User: The target is 3-deoxy-D-manno-octulosonate 8-phosphate phosphatase from Flavobacteriales.

Target sequence: MNTEYKKKLTKIKAFVLDVDGVLTNGGLILYPDGKFLRQMNAKDGYAIKLAIHHGYKIAIITGGKEENIKTRLKKLGVHEVFLRVHNKLPILKDFIKTYGLSSEQIAYMGDDIPDLEALQHVGFSCCPHDASYDVKKTSDYISRKKGGEGCVRDIIEQTLRVNNQWDLNGKVKY

Starting binder: MDLEDKNFEEIAALKPEAWAEVQRLARERGREDINGYLRFGYRRGVVNGISPEEAAARLRRVIENDDDDALQSEEFYRPPAV

Folding the sequences together gives this model.
């Protein structure tokens, strides 16, 4: 694997993440009222908490509508959680400008067609191992981890390690 | 220095009372759940050339009417015709 993508990690100051197929495996459990239950990975939660501890900004952009998504992620300290998003690119652009960032400073992880424009906009585009073919083709980095199986932790851990911020003392709670 | 280069805090500082009224109404109506959309929408409207007062007024109408989807429309952020 070439190391060109690792040079991009040194510039990253923010992570923008999809939920379904990224923080989850893409599975949805249907309830009679039309709501969905999702399963998230605790290893991702640890990495998210540690990144925030080191000053990284984190936003979640999802078409999902369930408030428990926001409840969990806000408890981890995530800066922005956007539910019911119709088009991800305008929200991503607003996040970048609102936080005084540039596209080069954004790592975006998405897994499917709704993520394509956002992936093409950022300085570091990445996806889980089981992302769609079109997403893999446009991504700078394809994680060896599948959605919901630690792909978010994979990119956060690498970023923090490159920037000498991956603490081994276990101080964050998640 | 263009408005486009200013972050939300800098944009809100242009007319603090306008933004404060949006926050007050969101709190009063129990709509702090969309605060992220309100901040992004306010900044985007002002950057697009909508006055702080009009941008705030549009956001207050969203809160009053529960019209959250308007915040994702490009039309919502167009300046008024002169």
């Amino acid at each position: 694997m070439n190391t060109e993508y690792k040079k991009k990690l040194t510039k990253i100051k923010a992570f923008v993440l999809d939920v379904d197929g990224v923080l989850t495996n893409g599975g949805l459990i249907l309830y009679p009222d039309g709501k969905f239950l999702r399963q998230m990975n605790a290893k991702d939660g640890y990495a998210i908490k540690l990144a925030i501890h080191h000053g990284y900004k984190i936003a979640i952009i999802t078409g999902g509508k369930e408030e428990n998504i926001k409840t969990r992620l806000k408890k981890l300290g995530v800066h922005e959680v956007f539910l019911r998003v119709h088009n991800k690119l305008p929200i991503l652009k607003d996040f970048i400008k609102t936080y005084g960032l540039s596209s080069e400073q954004i790592a975006y992880m998405g897994d499917d067609i709704p993520d394509l424009e956002a992936l093409q906009h950022v300085g570091f585009s990445c996806c889980p191992h089981d992302a769609s073919y079109d997403v893999k083709k446009t991504s700078d980095y394809i994680s060896r981890k599948k959605g919901g199986e630690g792909c978010v932790r994979d990119i956060i851990e690498q970023t923090l390690r490159v920037n000498n911020q991956w603490d081994l003392n276990g101080k964050v709670k998640y | 220095m263009d408005l486009e280069d200013k972050n939300f805090e800098e944009i809100a500082a242009l007319k603090p009372e306008a933004w404060a009224e949006v926050q007050r109404l969101a709190r009063e109506r129990g709509r702090e759940d969309i605060n992220g959309y309100l901040r992004f929408g306010y900044r985007r409207g002002v950057v697009n050339g909508i006055s702080p007062e009009e941008a705030a007024a549009r956001l207050r109408r969203v809160i009053e009417n529960d019209d959250d989807d308007a915040l994702q429309s490009e039309e919502f952020y167009r300046p008024p015709a002169v």

Model: All binding outcomes here, like the structures they rest on, are computed rather than measured.

User: How does the binder mutation R44W affect complex formation?

Model: Complex formation is predicted to be disfavoured. R44, in binder helix 3, makes a salt bridge with target D94. Tryptophan cannot pair charges with that carboxylate, which may be why the variant has no reliable placement on the target.

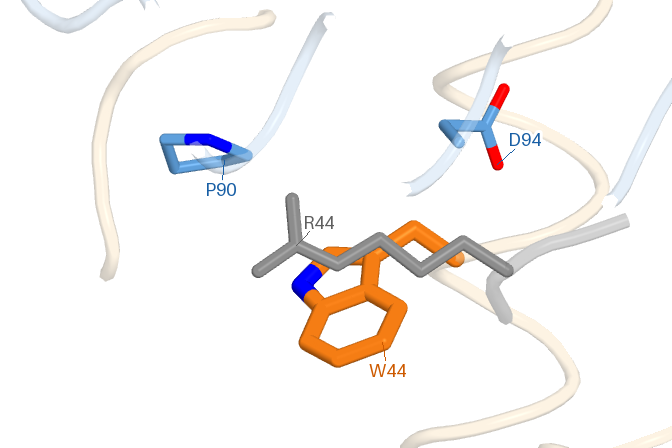
R44W near target P90 and D94, with the old side chain gray, the new one orange and target residues blue. Only one of the repeated predictions is pictured each time, with dashes for its possible hydrogen bonds; the discussion ignores those that don't recur across predictions.

User: Would Y37R+F40R+Q72A mature affinity?

Model: No, predicted affinity erodes, and the binding mode becomes uncertain. In helix 3, Y37 packs against target F82 and I91 and hydrogen-bonds to the L83 backbone, while F40 lies against target E80, F82, D94, F95, T98 and Y99. Q72, in helix 5, hydrogen-bonds to the target backbone at R84 and H86. Charging two packing residues and removing that amide could each hurt.

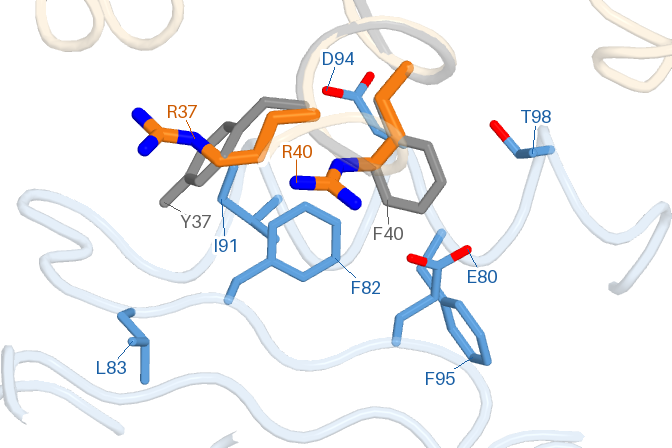
F40R and Y37R overlaid on the earlier pose, near target F82, I91 and F95.

User: Does F8M+Y37F+F40R damage binding?

Model: It does; predicted binding suffers, and no convincing complex forms. The mutations alter helix 1's contact with target T98, remove the Y37 hydroxyl and again put arginine against a largely hydrophobic patch. F40R is a suspect, but it is not isolated.

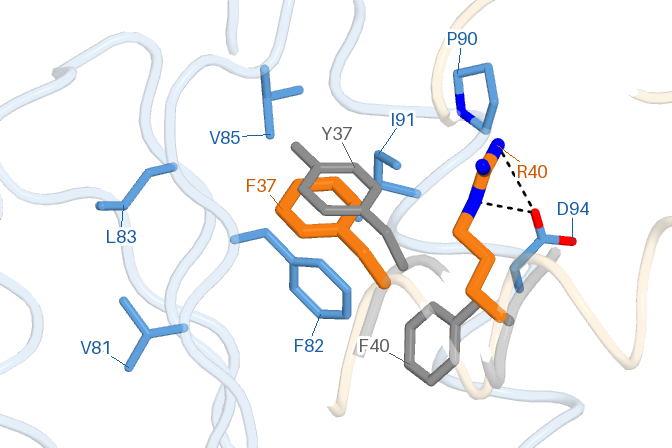
F40R and Y37F near target F82, L83, I91 and D94.

User: Will the target be bound less tightly after E4L+F40K?

Model: Yes, less tightly in the prediction, with no dependable pose. Binder E4 only grazes target K97 from a loop, so F40K is the likelier cause. Lysine probably fits poorly against target F82 and F95, despite the acids nearby.

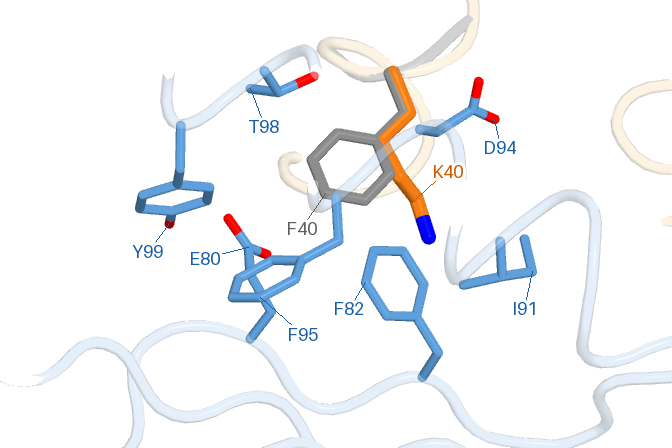
F40K overlaid on the earlier pose, near target E80, F82, D94 and F95.

User: Is F40I a stronger binder, a weaker binder or no change?

Model: A much stronger predicted binder, and it becomes the parent sequence. Isoleucine keeps the packing against target F82, D94 and T98 but gives up E80, F95 and Y99. A compact, branched hydrophobe may let the helix sit better, though the contacts alone don't explain so large a gain.

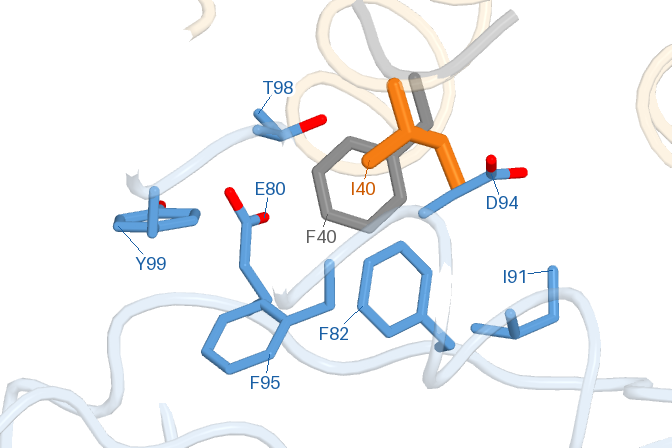
F40I near target F82, D94, F95 and T98.

User: What does R44E do to complex formation?

Model: It is predicted to be strongly disfavoured, and the binder's position becomes unclear. Glutamate replaces the salt-bridge partner of target D94 with a like charge, probably turning attraction into repulsion.

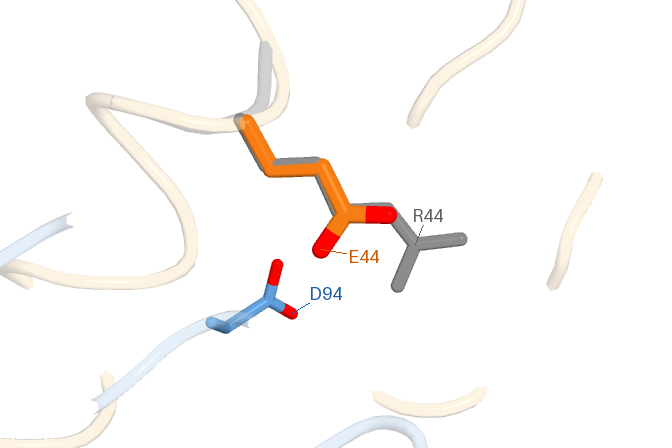
R44E overlaid on the earlier pose, near target D94.

User: Is N7L+Y37R affinity-maturing?

Model: No, predicted affinity erodes sharply, leaving no credible pose. Binder N7 is a loop residue that only skims target K97 through G100. Losing Y37's ring against target F82 and its bond to the L83 backbone seems the more serious change.

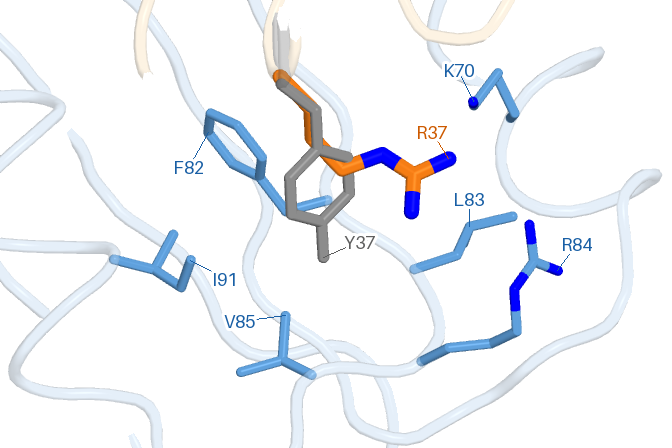
Y37R overlaid on the earlier pose, near target F82, L83 and I91.

User: Assess whether K6L+D33N+L71F harms binding.

Model: It does; modelled binding suffers badly, and the docking is unreliable. Binder K6 hardly reaches target K97, and L71 has no persistent target contact. D33, in a loop, makes a backbone hydrogen bond with target K70 and lies near the like-charged E67. Neutralising it looks helpful, so the contacts don't explain the loss.

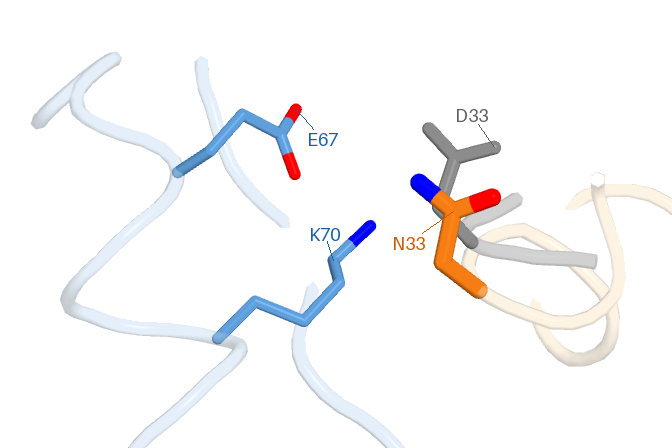
D33N near target E67 and K70.

User: Does I34R loosen the hold on the target?

Model: Yes, a looser hold is expected. This loop isoleucine just brushes target K70, whereas arginine brings a like charge close to it. Binder D33 loses its backbone bond to K70, and binder D68 its salt bridge with target R84. These costs apparently outweigh new contacts from binder R39 and I40 to target Y99 and F95, respectively.

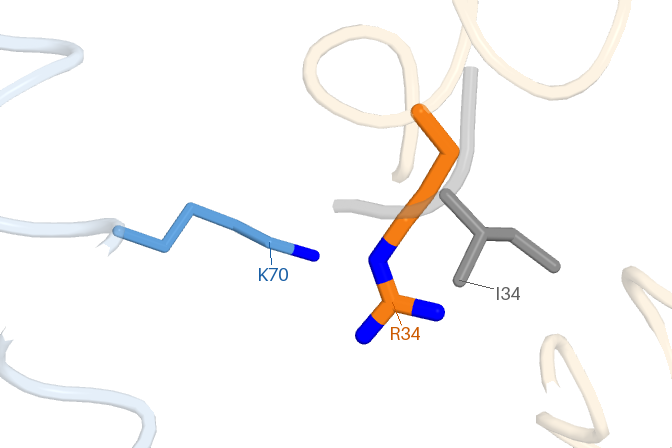
I34R near target K70.

User: Where does E4Q+I40L+R44H fall: stronger, weaker or unchanged?

Model: Much weaker by prediction, with no well-defined complex. E4 is peripheral, but leucine reshapes the contact with target F82, D94 and T98, and the shorter, mostly neutral histidine is unlikely to preserve the D94 salt bridge. Their effects cannot be separated.

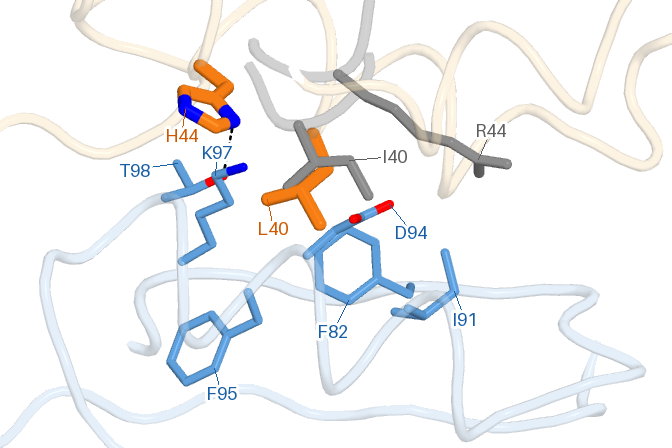
I40L and R44H near target F82, D94 and T98.

User: Predict how K6Y+Y37W+Q72H affects complex formation.

Model: It is predicted to be disfavoured. Y6 stays marginal. W37 packs against target F82 and I91 but lacks the L83 hydrogen bond, and H72 keeps the bond to the target's R84 backbone while losing H86. Binder D5 and D33 gain salt bridges to target K97 and K70, but the D33 backbone bond and D68 salt bridge disappear. No single mutation can be blamed.

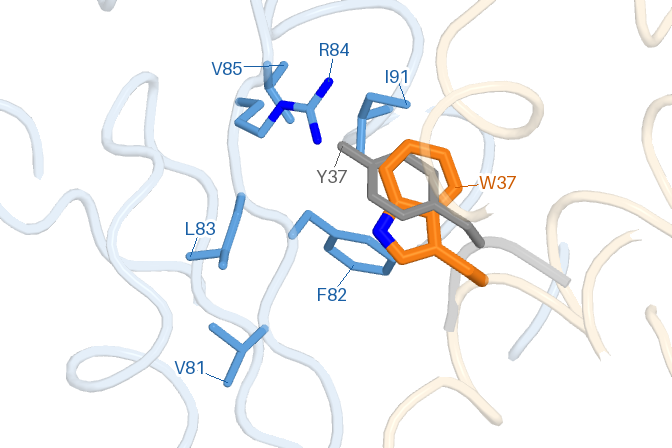
Y37W near target F82, L83 and I91.

User: Would D5N+I40V+R44F count as affinity maturation?

Model: No, computed affinity drops steeply, and the binder has no trustworthy placement. Binder D5 only grazes target K97. Valine offers less surface to target F82 and T98, and phenylalanine cannot form a salt bridge with D94, so either could contribute.

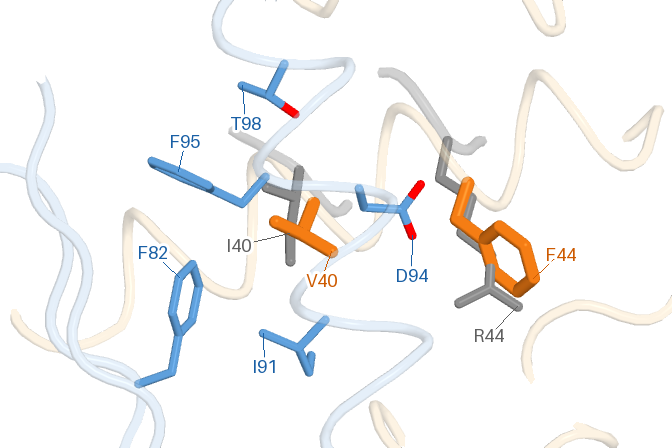
I40V and R44F near target F82, D94 and T98.

User: Is R44N damaging?

Model: It is; predicted binding suffers, although the complex holds together. Asparagine hydrogen-bonds to target D94, probably a weaker substitute for the salt bridge. Binder I40 also loses target T98, while binder D33 and D69 gain packing against target K70 and H86, respectively.

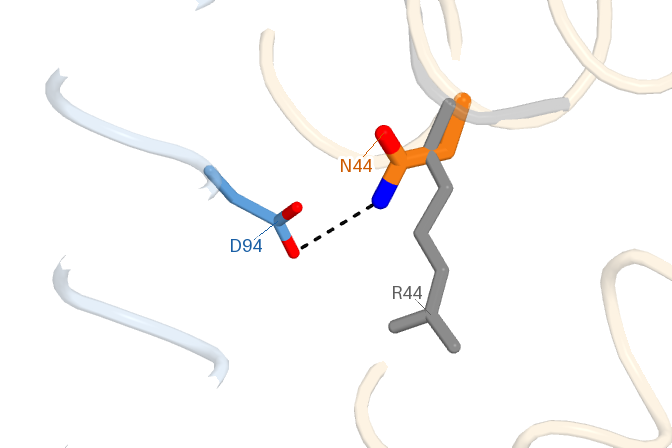
R44N near target D94.

User: Is the target held less tightly after E4D+D33L+Y37L?

Model: Yes, far less tightly in the model, with no settled pose. E4D is a conservative change at the edge. D33L puts a hydrophobe beside the charged target residues E67 and K70, and Y37L removes the ring lying against target F82. Either may matter.

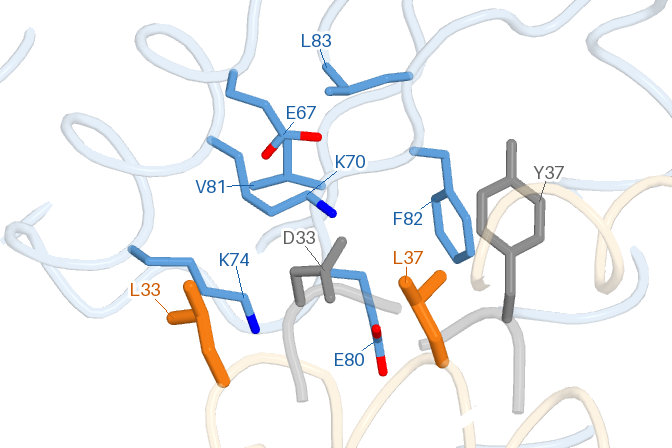
Y37L and D33L near target E67, K70, F82 and L83.

User: Sort W19F+Y37F as stronger, weaker or no change.

Model: Stronger, by prediction, and both mutations join the parent sequence. F37 gives up the hydrogen bond to target L83 but packs against I91 as well as F82, suggesting that the ring matters more than the hydroxyl. Binder I40 also reaches target I91, D69 packs against target H86, and D5 pairs with target K97. Position 19, in helix 2, makes no lasting target contact, but an indirect contribution is possible.

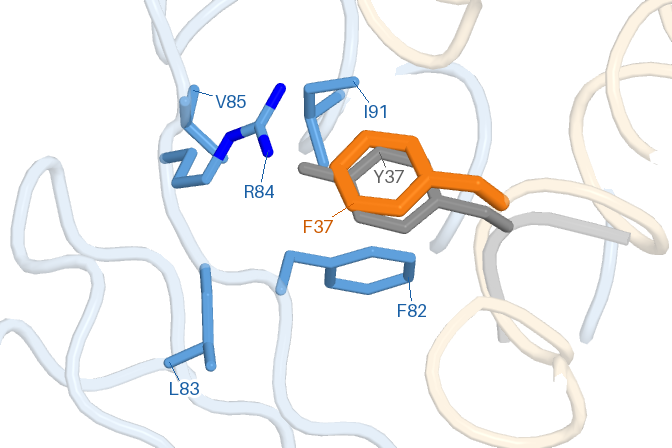
Y37F near target F82, L83 and I91.

User: How does complex formation respond to V47A+R60M+E74P?

Model: It is predicted to be favoured, and all three carry forward. These positions, in helix 3, helix 4 and a loop, make no stable target contact before or after. The contacts don't explain the gain, which might come through the binder's own fold.

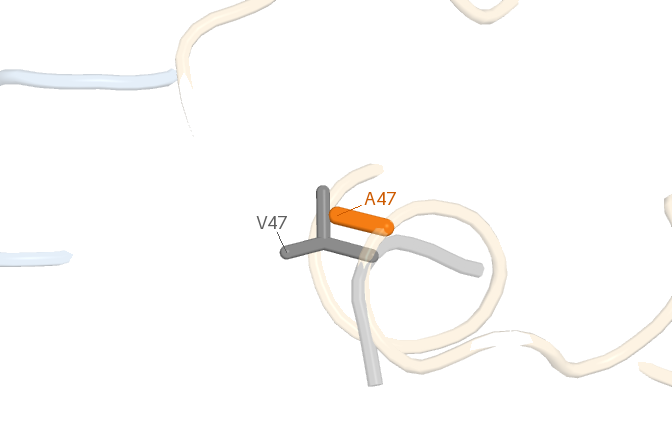
V47A, with no target residue close enough to be drawn.

User: Does F8L+D33N mature affinity?

Model: No, predicted affinity erodes greatly. Binder F8 packs against target T98 and shares a backbone hydrogen bond with it; L8 loses both and rests against K97. N33 keeps the backbone bond to target K70 and replaces the like-charge approach to E67 with a hydrogen bond. That points to F8L, but the earlier variant containing D33N also fares badly, so neither is cleared.

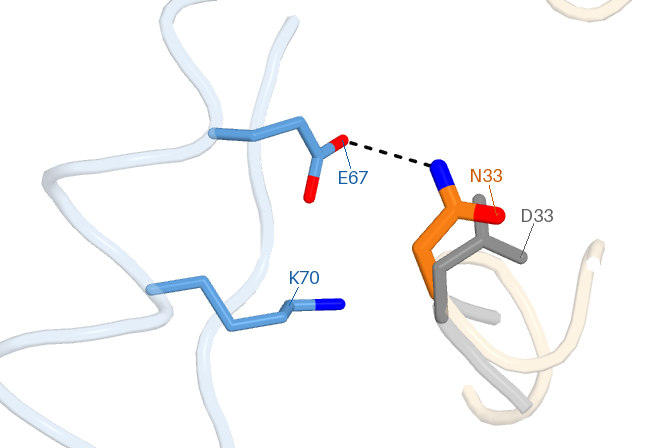
D33N near target E67 and K70.

User: Which design comes out best, and what does this target want?

Model: The best carries W19F+Y37F+F40I+V47A+R60M+E74P. It has a confidently modelled interface and is predicted to bind far better than the start.

Its sequence is: MDLEDKNFEEIAALKPEAFAEVQRLARERGREDINGFLRIGYRRGVANGISPEEAAARLMRVIENDDDDALQSPEFYRPPAV

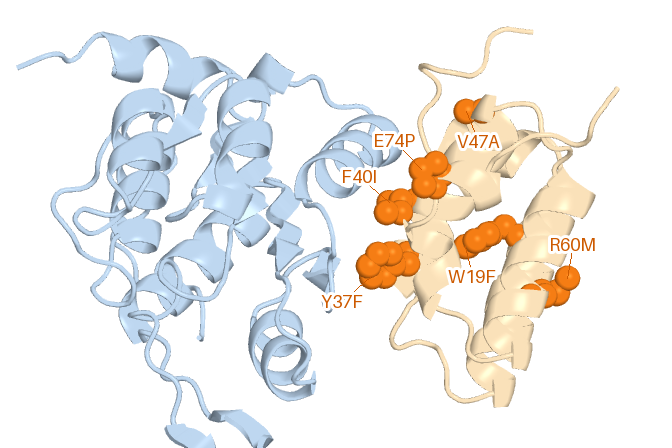
The final complex, with the target pale blue, the binder pale orange and side chains that differ from the start as orange spheres.

The predictions favour an interface built on binder helix 3: phenylalanine at 37 against target F82 and I91, isoleucine at 40 against F82, I91, D94 and T98, and arginine at 44 paired with D94. Positions 40 and 44 have the clearest support, since mutations there appear alone.

Around that core, the best design keeps R39 paired with target E80, R43 against target K97 and T98, and F8 on target T98. D33 bonds to target K70 through its backbone, D69 packs against target H86, and Q72 bonds to the target backbone at R84 and H86.

The predictions argue against replacing R44 or placing a positive charge at 34, beside target K70. Less certainly, because the evidence comes from combined mutations, they disfavour positive charges at 37 and 40, leucine or tryptophan at 37, leucine or valine at 40, and changes to F8, D33 or Q72.